Engineer: The binder covers a surface of helix, strand and loop, dotted with acidic side chains, on a sugar-non-specific nuclease inhibitor NuiA-like protein from Polyangiaceae.

The target sequence is: MLGQKLEPLMQSIEEAAAGLLFPSESDFPIEAYRFGPEEPSPEVLVHARGLPLDTPVEQTTVASFFEGVVEGDDDTAGRFRALVDLLERELSDLRVYRVGKVDIEAFVLGRHPSGVWLGVTTKLVET

The starting minibinder, 63 residues long, is: QHALAKYKNATKAERAELERYRKLLRKYRKEYRAEGAKRGEARRNIWAVLREMKKLQRKIAAR

Here is the predicted structure of the unmutated complex.
Amino acid sequence: MLGQKLEPLMQSIEEAAAGLLFPSESDFPIEAYRFGPEEPSPEVLVHARGLPLDTPVEQTTVASFFEGVVEGDDDTAGRFRALVDLLERELSDLRVYRVGKVDIEAFVLGRHPSGVWLGVTTKLVET
Amino acid sequence: QHALAKYKNATKAERAELERYRKLLRKYRKEYRAEGAKRGEARRNIWAVLREMKKLQRKIAAR
């Protein structure tokens, strides 16, 4: 199956994530996010977000990040599974970065065939 | 304190239970980061505690 072009894919991600809230000690929307042509890394992400260079960054897997929201028979779990399937189908080298402490920005990013890195972002509270 | 300030309608018992969940989450997140043989168990415990915490938060918010 042919993959989607960049702009239609961004729209598909936005639609798949619309109305979903990612659970932590609070709840935040999941938003489509275009990172750009530079390969993400802790240093690149901190710089791109305008954060202090010593901001902690933790990397994890897509499977680990979404584990608790993709299990179950409810419609919300089905929507999370569809979102993850879309990302895994359309993007390569998917990674999850958790940037900061207590108030965390999470970035789920993969490489599109065009060379652009993109995916979704959300926020977490972990006190 | 951060999350507890958000739930003005919570009883004293409910605020104590939310704080207990926060402490458990901190404990299990530490275990998960230790990368030991029990990493999967720690991750499952995090999600179990989050589910209970969210149930209580929703109950409080619905009032």

Analyst: Every structure here is predicted, and every outcome is computed from its interface, not measured. Each mutant is built on and compared with the incumbent, the best design so far.

Engineer: What does R26K do? Arg26, in the binder's first helix, only grazes the target's Thr127.

Analyst: It is predicted to be tolerated, with no gain, so the incumbent stays. Lysine keeps the charge and the same glancing contact.

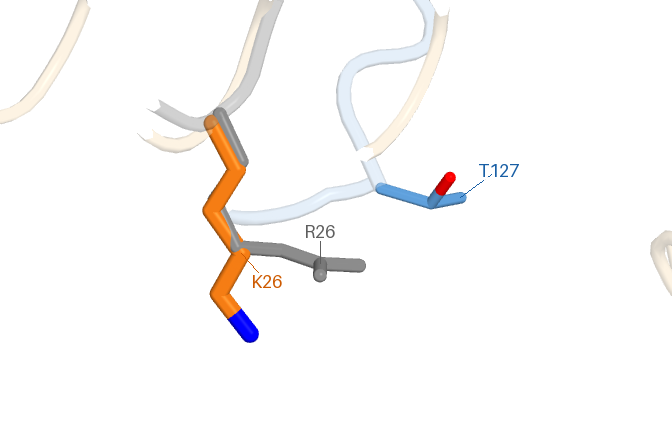
R26K beside target Thr127, with the old side chain gray, the new one orange and the target blue. In every panel, a dashed line is a polar contact in that particular model; a bond that most other predictions lack is treated as absent in the text.

Engineer: And K6H+R43D? Binder Lys6 hydrogen-bonds to target Ser26, while Arg43, in the binder's second helix, lies against target Ser64 and salt-bridges Glu67.

Analyst: This mutant is predicted to be severely damaging, and no reliable binding arrangement emerges. Aspartate may repel Glu67, but the two swaps cannot be separated.

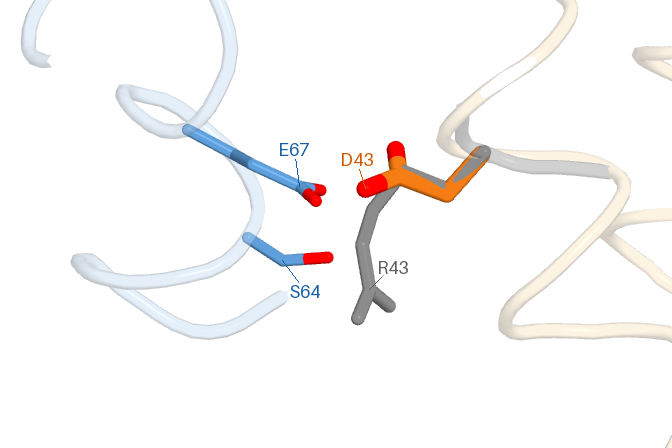
R43D overlaid on the incumbent's pose, with target Ser64 and Glu67.

Engineer: What about H2Q+L25H+R26V+W47Y? Binder His2 and Arg26 brush target Asp103 and Thr127, respectively. Binder Leu25 rests on target Glu25, and binder Trp47 covers target Glu67, Gly68 and Val69.

Analyst: Together they are expected to reduce affinity sharply. The binder's placement becomes uncertain. Lost hydrophobic packing is plausible, though no single swap can be blamed.

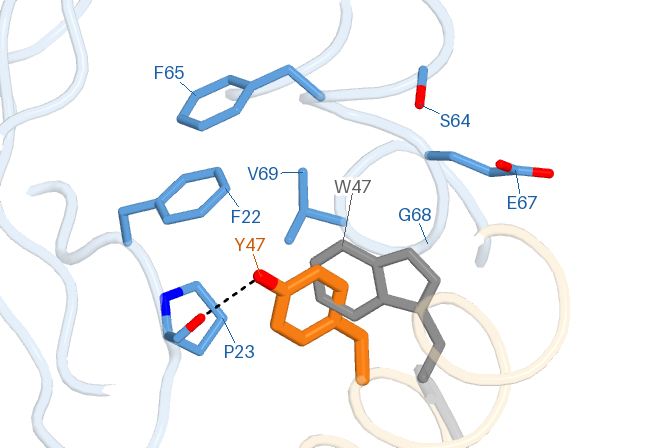
W47Y among target Phe22, Pro23 and helix residues including Glu67, Gly68 and Val69.

Engineer: How does H2N fare, changing only the binder loop residue that brushes target Asp103?

Analyst: It is predicted to be harmless, and the incumbent stands. Asparagine finds no lasting contact, suggesting that the histidine's touch matters little.

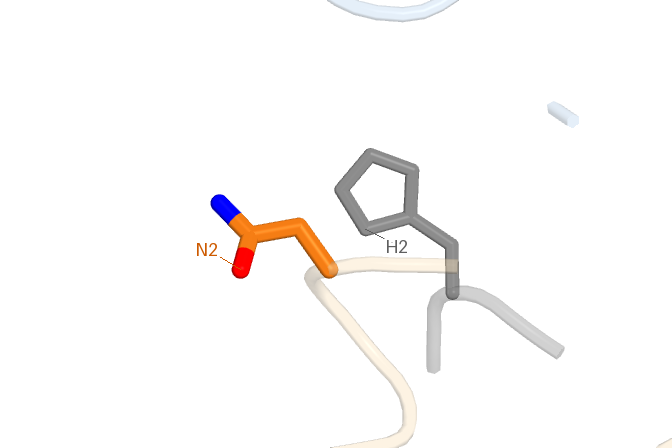
H2N, with no target residue near enough to draw.

Engineer: Take W47Y+K54H. Binder Trp47 covers the target helix, and binder Lys54 bonds to the target backbone at Ser24 and Ser26 while pairing with Asp27.

Analyst: Affinity is expected to stay about level, so neither swap is kept. Tyr47 sits against target Pro23 and Gly68, and His54 retains only the Ser24 bond. New bonds from binder Tyr32 and Arg39 to the target helix may offset the losses.

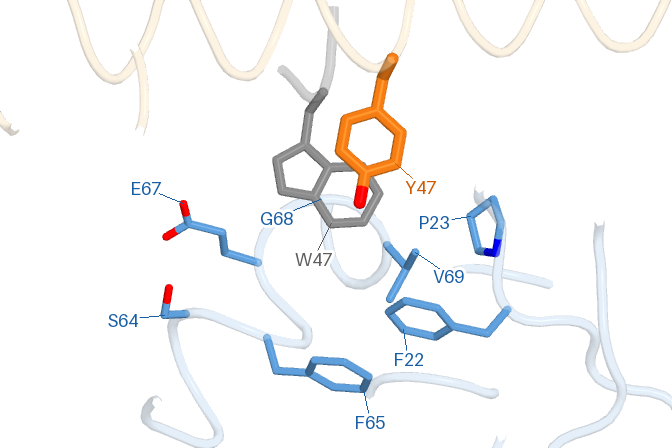
W47Y with nearby target residues including Pro23, Glu67, Gly68 and Val69.

Engineer: What of R43Y, replacing the arginine that meets target Ser64 and Glu67?

Analyst: That swap is predicted to be harmful. Tyrosine bonds to the Ser64 backbone and leans on Glu67, but this apparently does not repay the lost salt bridge.

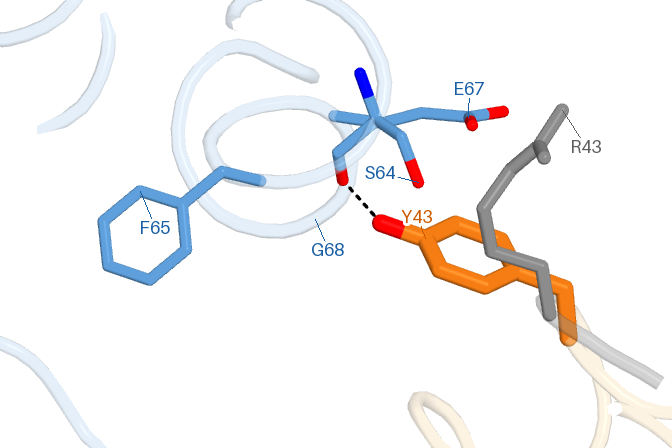
R43Y beside target Ser64, Phe65, Glu67 and Gly68.

Engineer: And L25E, where the first-helix leucine rests on target Glu25?

Analyst: It is expected to reduce affinity greatly, leaving no dependable pose. Putting one carboxylate against another probably replaces packing with repulsion.

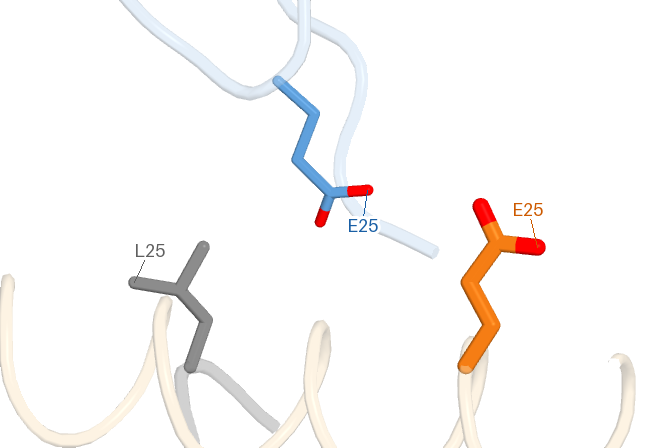
L25E overlaid on the incumbent's pose, with target Glu25.

Engineer: Consider R29M+L50A. Binder Arg29 salt-bridges target Glu25 and Glu126, and binder Leu50 contacts target Ser24.

Analyst: The pair is predicted to be highly damaging, and the binder cannot be placed with confidence. Methionine lacks the charge and alanine lacks the reach, so either loss could be responsible.

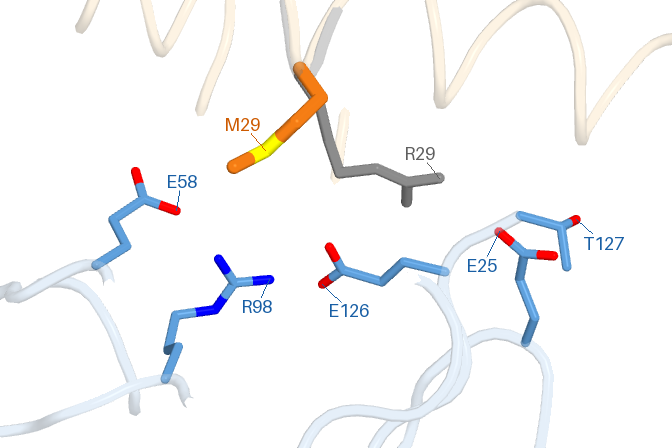
R29M overlaid on the incumbent's pose, with target Glu25, Glu58, Arg98, Glu126 and Thr127.

Engineer: What happens with R22H? Binder Arg22, in the first helix, salt-bridges target Glu25 and hydrogen-bonds to Thr127.

Analyst: This is expected to reduce affinity. Histidine still bonds to Glu25 but misses Thr127, and binder Lys54 and Gln57 lose bonds to the target backbone at Ser26 and Glu25. A shorter, mostly neutral side chain seems less able to span this acidic site.

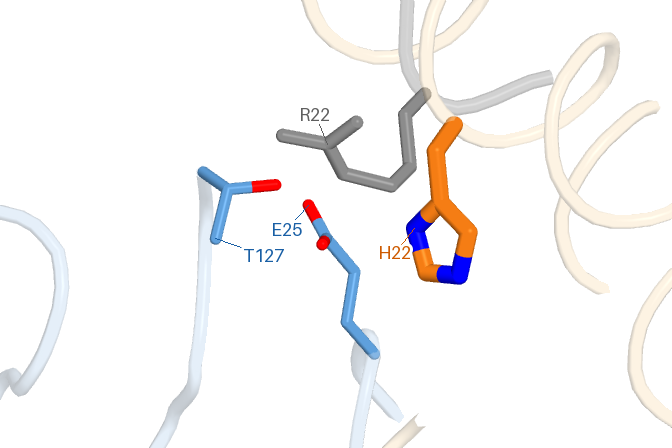
R22H with target Glu25 and Thr127.

Engineer: How about R43N, again replacing the arginine on target Ser64 and Glu67?

Analyst: It is predicted to be advantageous and becomes the incumbent. Asparagine hydrogen-bonds to both the Ser64 backbone and Glu67. Binder Tyr32 gains a bond to target Thr60, although binder Leu25 and Arg29 lose their packing and salt bridge with target Glu25. Tyrosine at position 43 also reaches the Ser64 backbone, so the benefit may lie in a compact side chain that still bonds to Glu67.

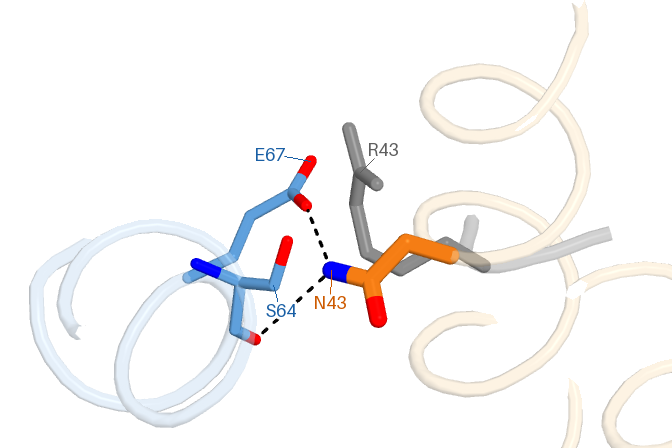
R43N with target Ser64 and Glu67.

Engineer: With R43N carried forward, what does W47R do? The tryptophan now contacts target Phe22, Pro23, Glu67, Gly68 and Val69, and bonds to the Ser64 backbone.

Analyst: The swap is predicted to be very harmful, with no convincing complex. Arginine probably cannot replace a broad aromatic ring on this largely nonpolar patch, despite the nearby acid.

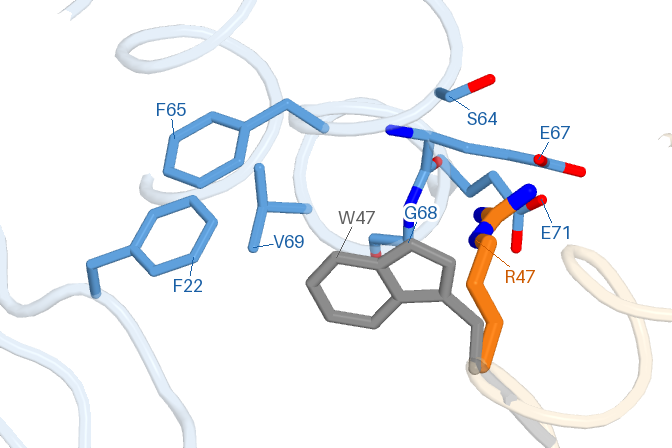
W47R overlaid on the incumbent's pose, with target residues including Phe22, Glu67, Gly68 and Val69.

Engineer: And R22T? That arginine still links target Glu25 and Thr127.

Analyst: Threonine there is expected to reduce affinity steeply, and the pose becomes unreliable. Like histidine, it gives up length and charge, and its branched side chain may also weaken the helix.

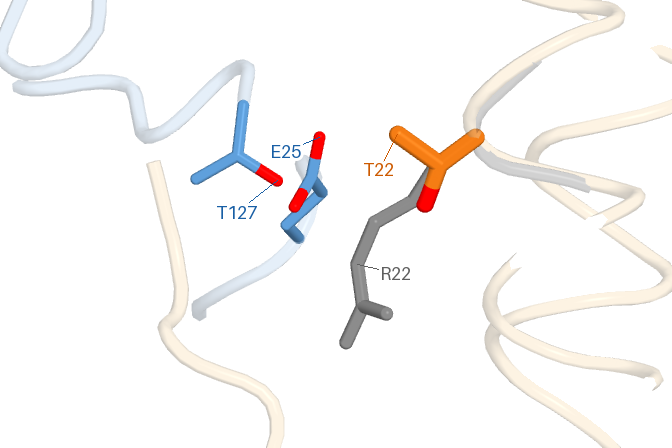
R22T overlaid on the incumbent's pose, with target Glu25 and Thr127.

Engineer: What about A37G+I46Y? Neither Ala37, in the binder's connecting loop, nor Ile46, in its second helix, consistently touches the target.

Analyst: This mutant is predicted to be helpful and takes over as incumbent. Gly37 only skims target Thr61 and Ser64, and Tyr46 skims target Glu126, but binder Arg39 now settles against target Ala63, Ser64 and Glu67. The loop may be adjusting, though neither swap can take the credit alone.

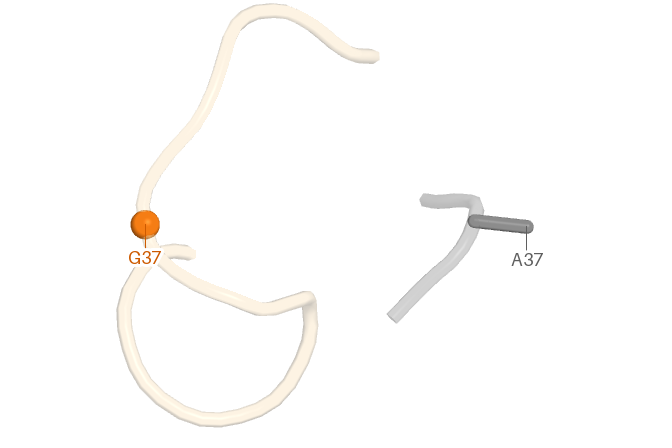
A37G, with no target residue within drawing range.

Engineer: On that background, how does H2L+K23Q do? Binder His2 lightly touches target Asp103, Val125 and Thr127, while binder Lys23 has no stable contact.

Analyst: It is predicted to be tolerated, without displacing the incumbent. Neither new side chain holds on to the target, which fits peripheral roles.

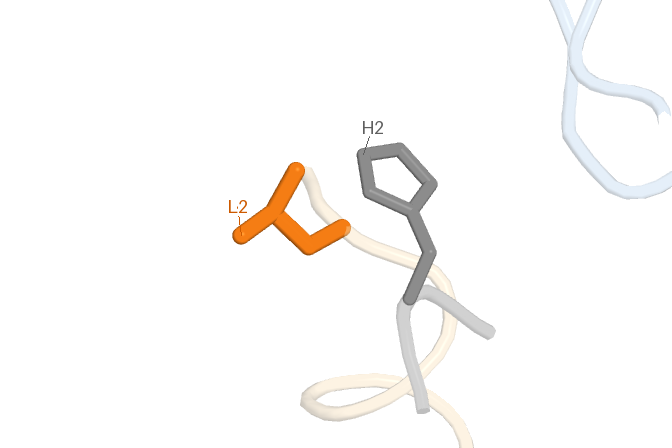
H2L, shown without target residues because none is close enough.

Engineer: And H2L+Y21L+N43S+M53F? On the binder, His2 has those light contacts and Tyr21 has no steady partner. Asn43 bonds to target Ser64 and Glu67, and binder Met53 lies against target Glu25.

Analyst: The combination is expected to enhance affinity and is the new incumbent. Ser43 keeps the Glu67 bond, Phe53 lies against Glu25, and neither leucine engages the target. Binder Lys6 gains bonds to target Ser26 and the Glu25 backbone, while binder Tyr32 and Trp47 lose some packing. The contacts do not reveal which swap matters.

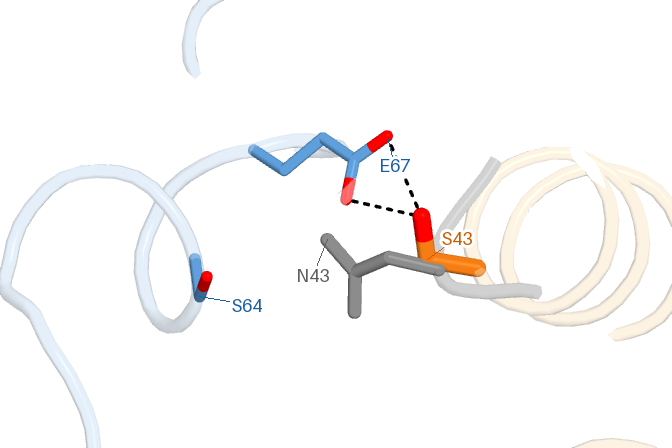
N43S with target Ser64 and Glu67.

Engineer: What does L50P do? Binder Leu50, in the second helix, now rests on target Pro23 and Ser24.

Analyst: Proline is predicted to be severely damaging, and no trustworthy pose remains. It removes the leucine's bulk and lacks the backbone hydrogen a helix needs, so it probably disturbs both packing and fold.

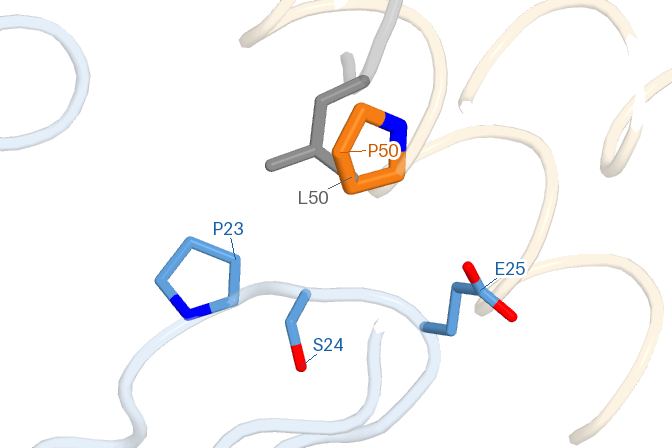
L50P with target Pro23, Ser24 and Glu25.

Engineer: Which design comes out best overall?

Analyst: The one carrying H2L+Y21L+A37G+R43S+I46Y+M53F relative to the start. These swaps together are expected to enhance affinity greatly, and the interface is modelled with confidence.

Its sequence is: QLALAKYKNATKAERAELERLRKLLRKYRKEYRAEGGKRGEASRNYWAVLREFKKLQRKIAAR

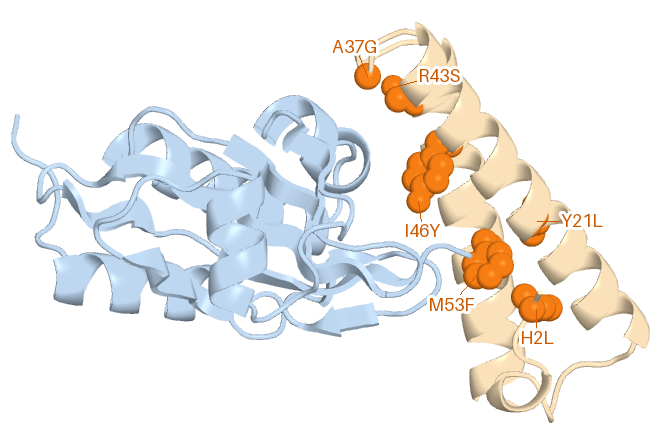
The final complex, with the target pale blue, the binder pale orange and side chains changed from the start as orange spheres.

Engineer: So what does this target want from a binder?

Analyst: The predictions favor long, positive side chains facing its acidic loops and strands. Binder Arg29 pairs with target Glu126, Arg33 with target Glu58, and Lys54 with target Asp27, although histidine at 54 is tolerated alongside W47Y. Binder Arg22 ends up against target Thr127 and is preferred to both histidine and threonine.

They also favor an aromatic ring at binder position 47, over target Phe22 and Glu67 through Val69, with hydrophobic side chains at 50 and 53 along target Pro23 through Glu25. Binder position 43 suits a small, neutral side chain that hydrogen-bonds to target Glu67. Around these, binder Tyr32 and Arg39 hold the target helix, while binder Lys6 and Gln57 bond to the backbone of target Glu25.

The predictions argue against an acid at binder position 25 and possibly 43, tyrosine at 43, arginine at 47 and proline at 50.